# Changing a minibinder against a transcriptional regulator

The target was a transcriptional regulator, or possibly one domain of it: MKSKYKDKLVGIYAPGSYDHTSVLGQTQEFSKWFWENHKDVDLISNKLGISIKKLNRILTLEQLPDEKLLKEMIELCR

The starting minibinder had 87 residues: MKEIERKFKRVKELFEEVAILAAQGASVPRQQKVRSKILDVLMQIQTLLKKEPNADEARYTKKDSMMRLAKVNLGLHILDAYLKRHQ

Modelled complex:
């Protein structure tokens, strides 16, 4: 999915593309999956065992998950 | 809604400003000053979103705003990595 704001933000920094295999890249892919598939924040926070507040911070990339949580997030996307 | 839109527009302008500074070879402290302004505006957006009611119409607009926040935070993470490499 391409959006006007997403492309402009990345292009404005102009240092190459970010690493999609990094914690940052995988967290962004989780957020994209969440919104594109209309996931419910209450259900997903319960499945991950985290608060709704923490999930919202992760979905906005305000907070990054630790390695253990990231693995659980990746498994949910499958 | 209109105030949140204005603030997202301001964030976009600030990202454009830091991109120009980077292209001109401006010092890292100069670029970090603009980054601080971006962070200030982002915090204002978060405060405004906390005040927004969760009515059906507001909920839809709020979800769109949350996606836009993710884009802003992505940009800040990329800028942070860039500035650390050039210190």
């Amino acid at each position: 999915m391409k959006s006007k704001y997403k492309d402009k933000l990345v292009g404005i920094y102009a240092p190459g593309s970010y690493d999609h295999t990094s914690v940052l890249g995988q967290t962004q892919e989780f957020s994209k999956w969440f919104w594109e598939n209309h996931k419910d924040v209450d259900l997903i926070s319960n499945k991950l065992g985290i608060s709704i507040k923490k999930l919202n911070r992760i979905l906005t990339l305000e907070q990054l998950p630790d390695e253990k949580l990231l693995k659980e997030m990746i498994e949910l996307c499958r | 809604m209109k105030e949140i839109e204005r603030k997202f527009k301001r964030v976009k302008e600030l990202f454009e400003e830091v991109a120009i500074l980077a292209a001109q070879g401006a010092s890292v402290p100069r670029q970090q000053k603009v980054r601080s302004k971006i962070l200030d505006v982002l915090m204002q957006i978060q405060t405004l979103l906390k005040k927004e009611p969760n009515a059906d119409e507001a909920r839809y607009t709020k979800k769109d705003s949350m996606m836009r926040l993710a884009k802003v935070n992505l940009g800040l993470h990329i800028l942070d990595a860039y500035l650390k490499r050039h210190q």

All structures and outcomes here were predicted by computer, and none was tested experimentally.

## Ala19 to Val, Ala70 to Lys, Leu74 to Ile

Changing the binder's Ala19 to Val, Ala70 to Lys and Leu74 to Ile was predicted to be damaging. Neither this variant nor the starting design could be placed reliably on the target, so no contacts explained the difference. The starting design remained the parent sequence, the best so far and the basis for further changes.

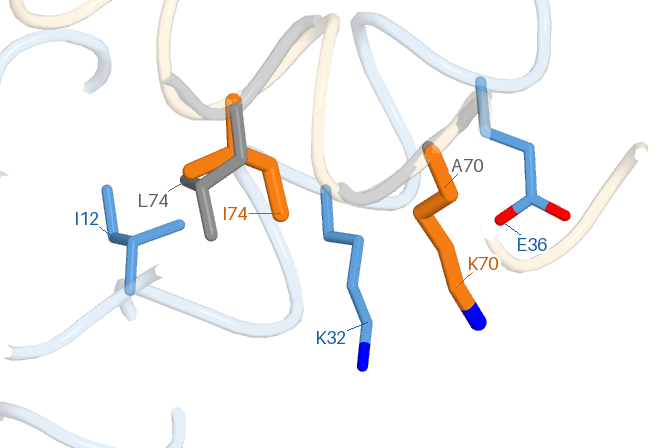
Leu74 to Ile and Ala70 to Lys (old side chains gray, new orange), with target Ile12, Lys32 and Glu36 in blue and the old binder laid onto the new pose. Dashes in these pictures mark polar contacts in a single prediction; some don't hold up in repeat predictions, and the text doesn't count them.

## Leu69 to Asp, Asn73 to His

Leu69 to Asp and Asn73 to His, both in the binder's third helix, gave a poorer predicted binder. Its position on the target was uncertain, and neither change was kept.

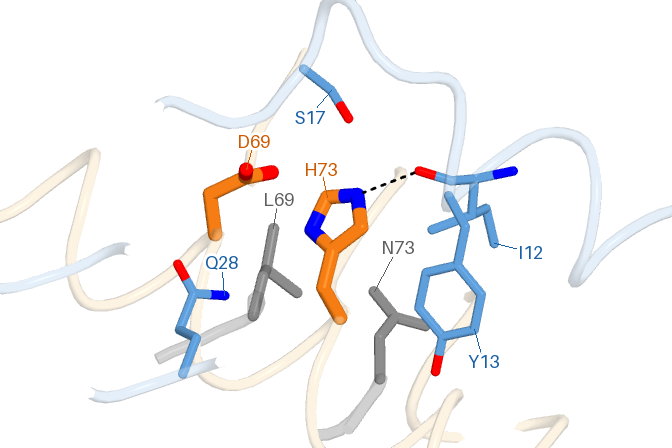
Asn73 to His and Leu69 to Asp with target Ile12, Tyr13, Ser17 and Gln28, old binder superimposed.

## Leu69 to Asn, Ala70 to Tyr, Val72 to Tyr

These three changes were predicted to be damaging and were dropped. They added two large aromatic rings to the binder's third helix without establishing a dependable interface.

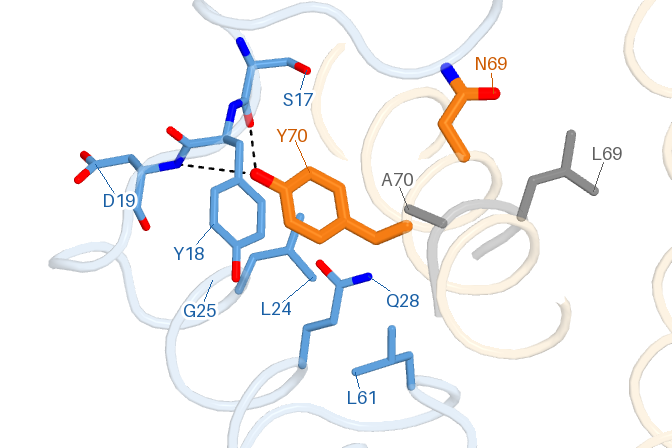
Ala70 to Tyr and Leu69 to Asn with target Tyr18, Leu24, Gln28 and Leu61, old binder superimposed.

## Glu16 to Asp, Ala19 to Met

In the binder's first helix, Glu16 to Asp and Ala19 to Met made a poorer predicted binder. The shorter acid and longer hydrophobic side chain left the docking unresolved, and the parent sequence stood.

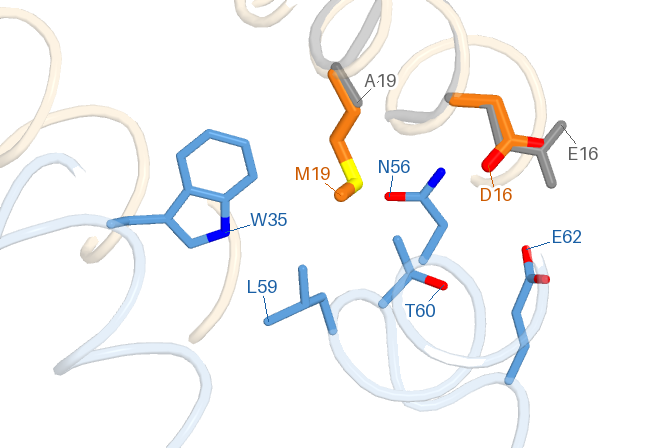
Ala19 to Met and Glu16 to Asp with target Trp35, Asn56, Leu59 and Thr60, old binder superimposed.

## Phe15 to Tyr, Lys71 to Arg, Gly75 to Arg

This combination was predicted to be damaging. The binder gained a hydroxyl on its first helix and two arginines on its third, but no trustworthy fit, and the variant was discarded.

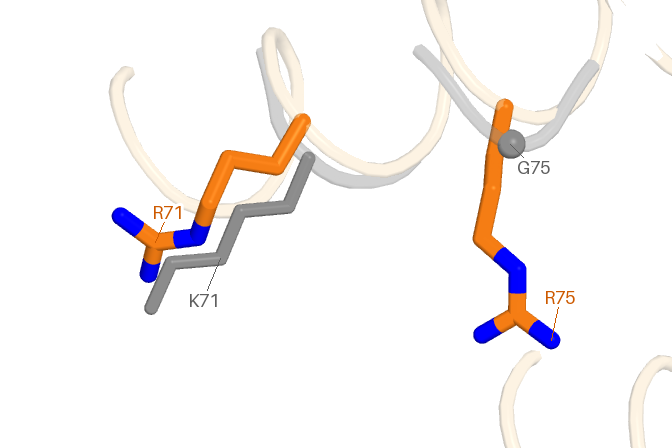
Lys71 to Arg and Gly75 to Arg, old binder superimposed, with no target residue close enough to draw.

## Met67 to Asp, Leu74 to Phe, His77 to Val

A poorer predicted binder came from these three changes to the binder's third helix. Without a reliable interface the cause was unclear, and none was retained.

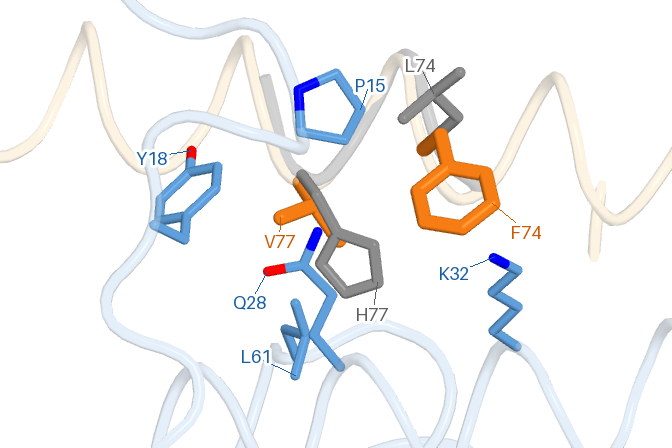
Leu74 to Phe and His77 to Val with target Pro15, Tyr18, Gln28 and Leu61, old binder superimposed.

## Leu74 to Phe, Leu79 to Arg

Pairing Leu74 to Phe with Leu79 to Arg was predicted to be damaging, so the binder kept both leucines. Placement remained uncertain. Phenylalanine at 74 had now appeared in two losing variants, though never alone.

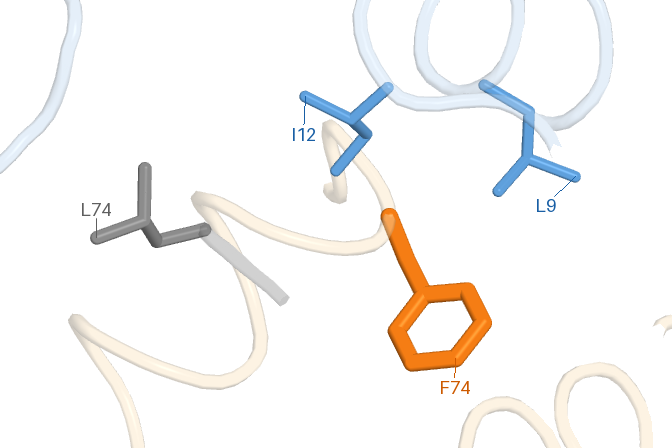
Leu74 to Phe with target Leu9 and Ile12, old binder superimposed.

## Phe15 to Lys, Leu69 to Val, Leu76 to Pro

This variant was a poorer predicted binder and was set aside. Proline cannot donate a backbone hydrogen bond and may have disturbed the binder's third helix, but there were no reliable contacts to interpret.

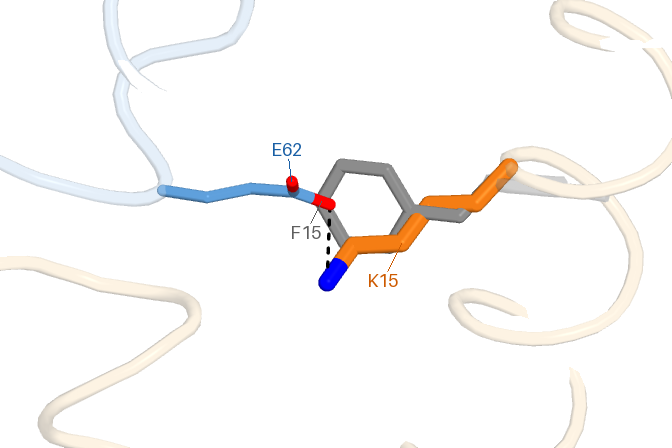
Phe15 to Lys with target Glu62, old binder superimposed.

## Leu69 to Phe, Arg85 to Tyr

Leu69 to Phe and Arg85 to Tyr were together predicted to be damaging. The extra rings on the binder's third helix produced no clear docking arrangement, and the starting design was still the parent sequence.

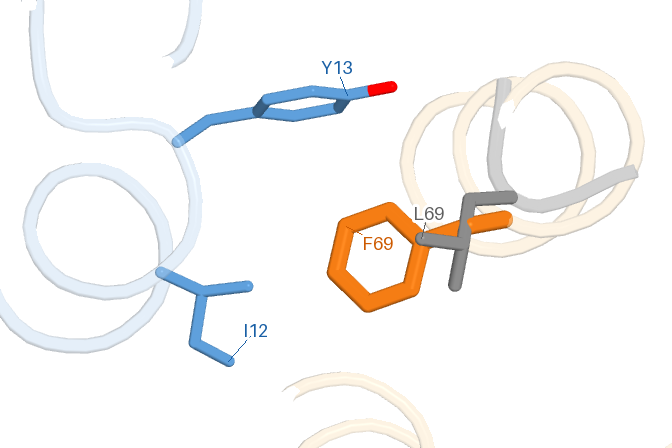
Leu69 to Phe with target Ile12 and Tyr13, old binder superimposed.

## Ala19 to Gly, Ala22 to Ile, Arg68 to Leu

Changing Ala19 to Gly, Ala22 to Ile and Arg68 to Leu was predicted to be advantageous, and the binder could now be placed with confidence. Its Leu68, in the third helix, rested against target Tyr5 and Leu9. In its first helix, Ile22 only grazed target Pro15, and Gly19 made no consistent contact.

Leucine plausibly suited those hydrophobic neighbors better than a charged arginine, although its effect was not isolated. All three changes entered the parent sequence.

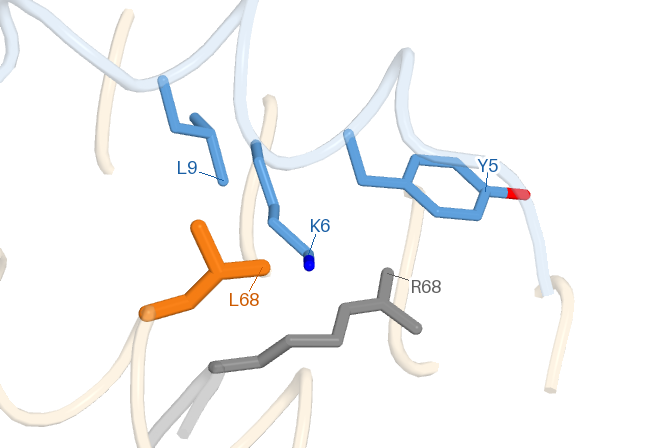
Arg68 to Leu with target Tyr5, Lys6 and Leu9.

## Asp64 to His, Leu74 to Asp

Asp64 to His with Leu74 to Asp gave a far poorer predicted binder. In the parent's third helix, Asp64 had formed a salt bridge with target Lys6 and a hydrogen bond to the backbone of target Met1. Binder Leu74 had nestled among target Tyr18, Leu24, Gln28 and Leu61.

The variant no longer docked reliably. Burying a carboxylate in a mostly hydrophobic patch was probably costly, but removing the acid at 64 could also have mattered. Neither change was kept.

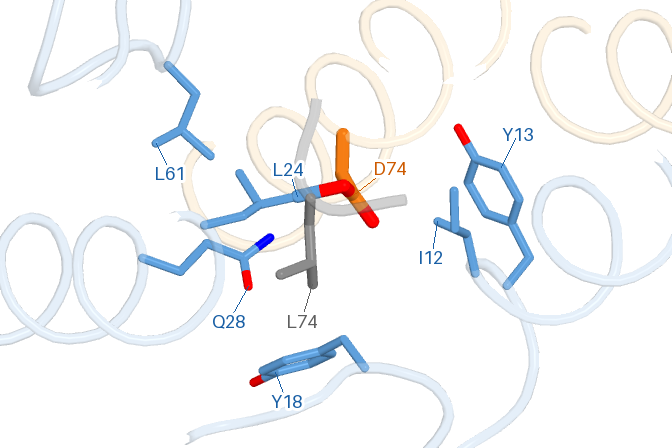
Leu74 to Asp with target Tyr18, Leu24, Gln28 and Leu61.

## Met43 to Ile, Ala70 to Asn

Met43 to Ile and Ala70 to Asn were jointly predicted to be highly advantageous. In the binder's third helix, Ala70 had touched only target Thr60. Asn70 hydrogen-bonded to target Gln28, Ser31 and the backbone of Leu59, while lying against Trp35, Thr60 and Leu61. Binder position 43, in the second helix, had no lasting target contact before or after.

The binder shifted, its Lys12 leaving target Lys8 and Leu9 and its Met66 leaving target Trp35. Asparagine's compact amide can both donate and accept hydrogen bonds, which may have outweighed those losses, though an indirect contribution from Ile43 remained possible. Both changes were carried forward.

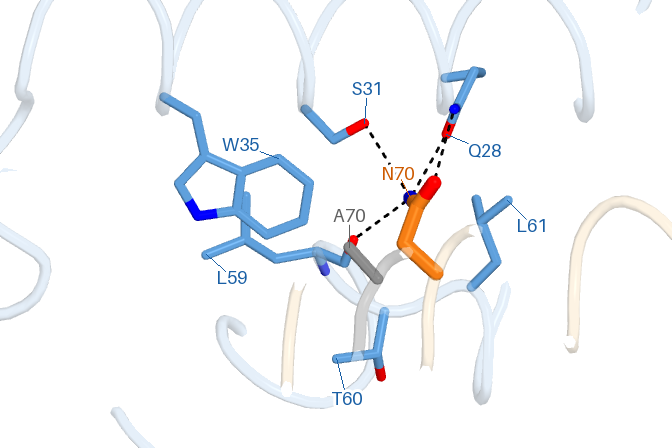
Ala70 to Asn with target Gln28, Ser31, Trp35, Leu59, Thr60 and Leu61.

## Phe8 to Tyr, Glu13 to Lys, Phe15 to Asn

Phe8 to Tyr, Glu13 to Lys and Phe15 to Asn, all in the binder's first helix, produced a better predicted binder. Phe15 had simply leaned on target Ile12. Asn15 lay against target Ile12 and Tyr13 and hydrogen-bonded to the backbones of Gly11 and Tyr13. Loops often leave backbone groups exposed, so an amide plausibly suited this one.

Binder Tyr8 lost the contacts that Phe8 had made with target Tyr5 and Leu9, and binder position 13 had no steady contact in either form. As the pose shifted, binder Val11 met target Leu9, and binder Arg35 reached target Pro15 and hydrogen-bonded to the Tyr13 backbone. Binder Asn70 lost its bond to target Ser31. The three changes, whose effects could not be separated, joined the parent sequence.

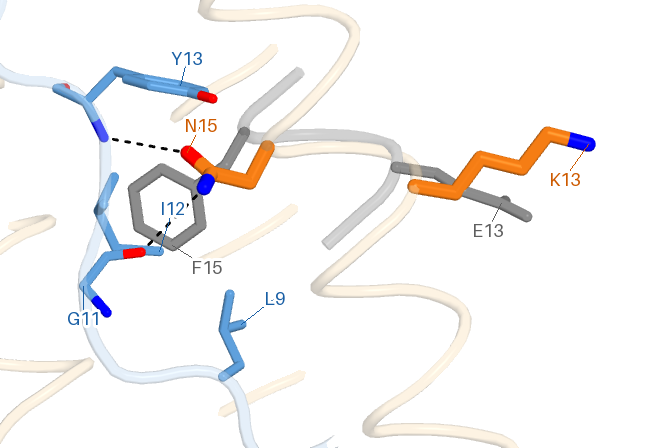
Phe15 to Asn and Glu13 to Lys with target Leu9, Gly11, Ile12 and Tyr13.

## Val18 to Met, Ile22 to Leu, Leu74 to Ser

This trio was predicted to be severely damaging. Binder Ile22 had packed against target Tyr13, which binder Val18 only brushed, while binder Leu74 had covered target Tyr18, Leu24 and Leu61.

The variant had no dependable placement and was dropped. Small, polar serine probably could not fill the leucine's hydrophobic site, although the two first-helix changes may have shared the blame.

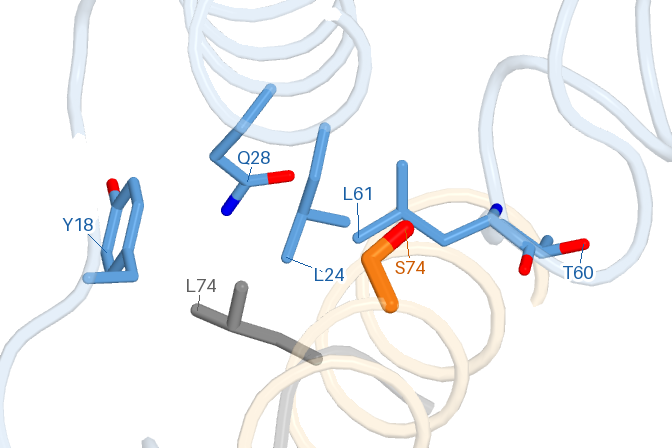
Leu74 to Ser with target Tyr18, Leu24 and Leu61, the variant laid onto the earlier design's pose.

## Leu69 to Thr, Val72 to Met

A far poorer predicted binder resulted from Leu69 to Thr and Val72 to Met in the third helix. Thr69 kept the leucine's contact with target Thr60. However, where Val72 had sat against target Ile12, Met72 only skimmed target Tyr13.

The binder moved, costing its Asp64 the packing and salt bridge it now had with target Lys8, and separating its Leu68 from target Gly11. The longer methionine may have fitted badly beside the loop, though threonine could also have contributed. The parent sequence was unchanged.

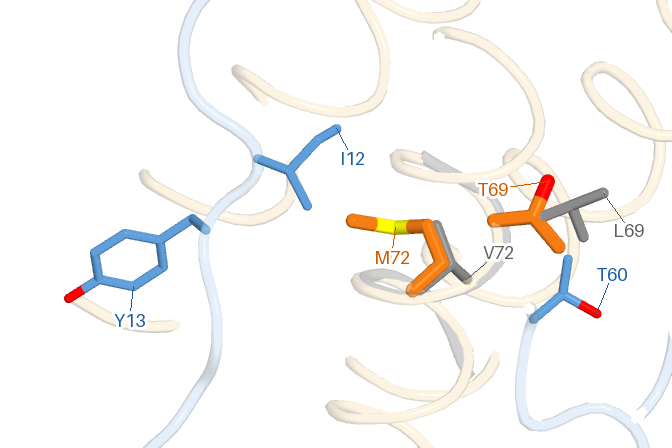
Val72 to Met and Leu69 to Thr with target Ile12, Tyr13 and Thr60.

## Lys12 to Met, Lys71 to Tyr

Changing Lys12 to Met and Lys71 to Tyr was predicted to be strongly damaging. Binder Met12 packed against target Lys8 and Leu9, where the lysine had scarcely reached Leu9. Binder Tyr71 touched target Ile12, as its predecessor had.

The pose shifted, bringing binder Tyr8 onto target Tyr5, but binder Asn15 lost its backbone hydrogen bonds to target Gly11 and Tyr13 and its packing against Tyr13. The added hydrophobic contact apparently did not compensate, and neither change was kept.

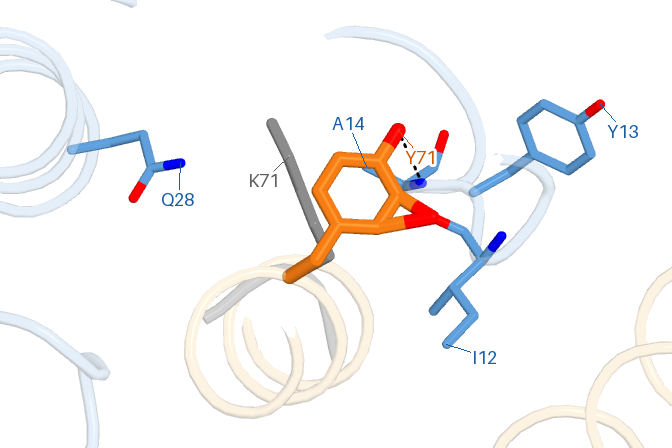
Lys71 to Tyr with target Ile12, Tyr13, Ala14 and Gln28.

## What this target wants from a binder

The best design combined Phe8 to Tyr, Glu13 to Lys, Phe15 to Asn, Ala19 to Gly, Ala22 to Ile, Met43 to Ile, Arg68 to Leu and Ala70 to Asn. It was a far better predicted binder than the start, with a confidently modelled interface.

Its sequence was: MKEIERKYKRVKKLNEEVGILIAQGASVPRQQKVRSKILDVLIQIQTLLKKEPNADEARYTKKDSMMLLNKVNLGLHILDAYLKRHQ

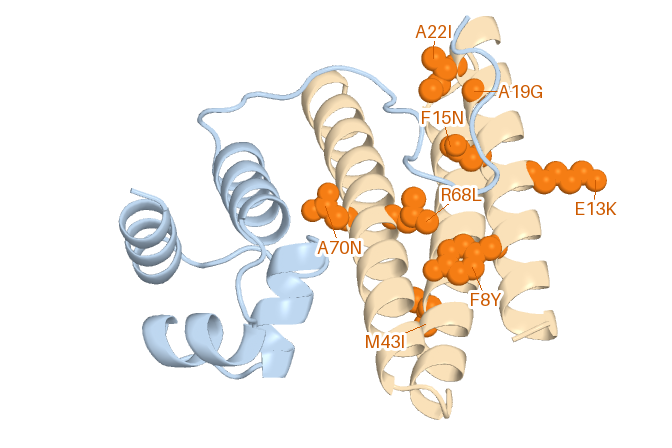
The final complex, with the target pale blue, the binder pale orange and side chains that differ from the start as orange spheres.

The predictions favored an interface carried mainly by the binder's third helix. Its hydrophobic anchors included Leu68 and Val72 against the target loop around Ile12, Leu74 against target Tyr18, Leu24 and Leu61, Met67 on target Trp35, and Ile78 and Leu79 on target Pro15.

They also favored compact amides where hydrogen-bond partners lay within reach: binder Asn70 for target Gln28 and the Leu59 backbone, and binder Asn15 for the target's Gly11 and Tyr13 backbones. Binder Arg35, Asn73 and His77 added further bonds to the target backbone, and binder Asp64 paired with target Lys8.

Because changes always came in groups, lessons about single positions remain inferences. The predictions argued against charged or small polar residues at binder position 74, and against combinations that pulled binder Asn15 or Asp64 from their partners, even when packing was gained elsewhere.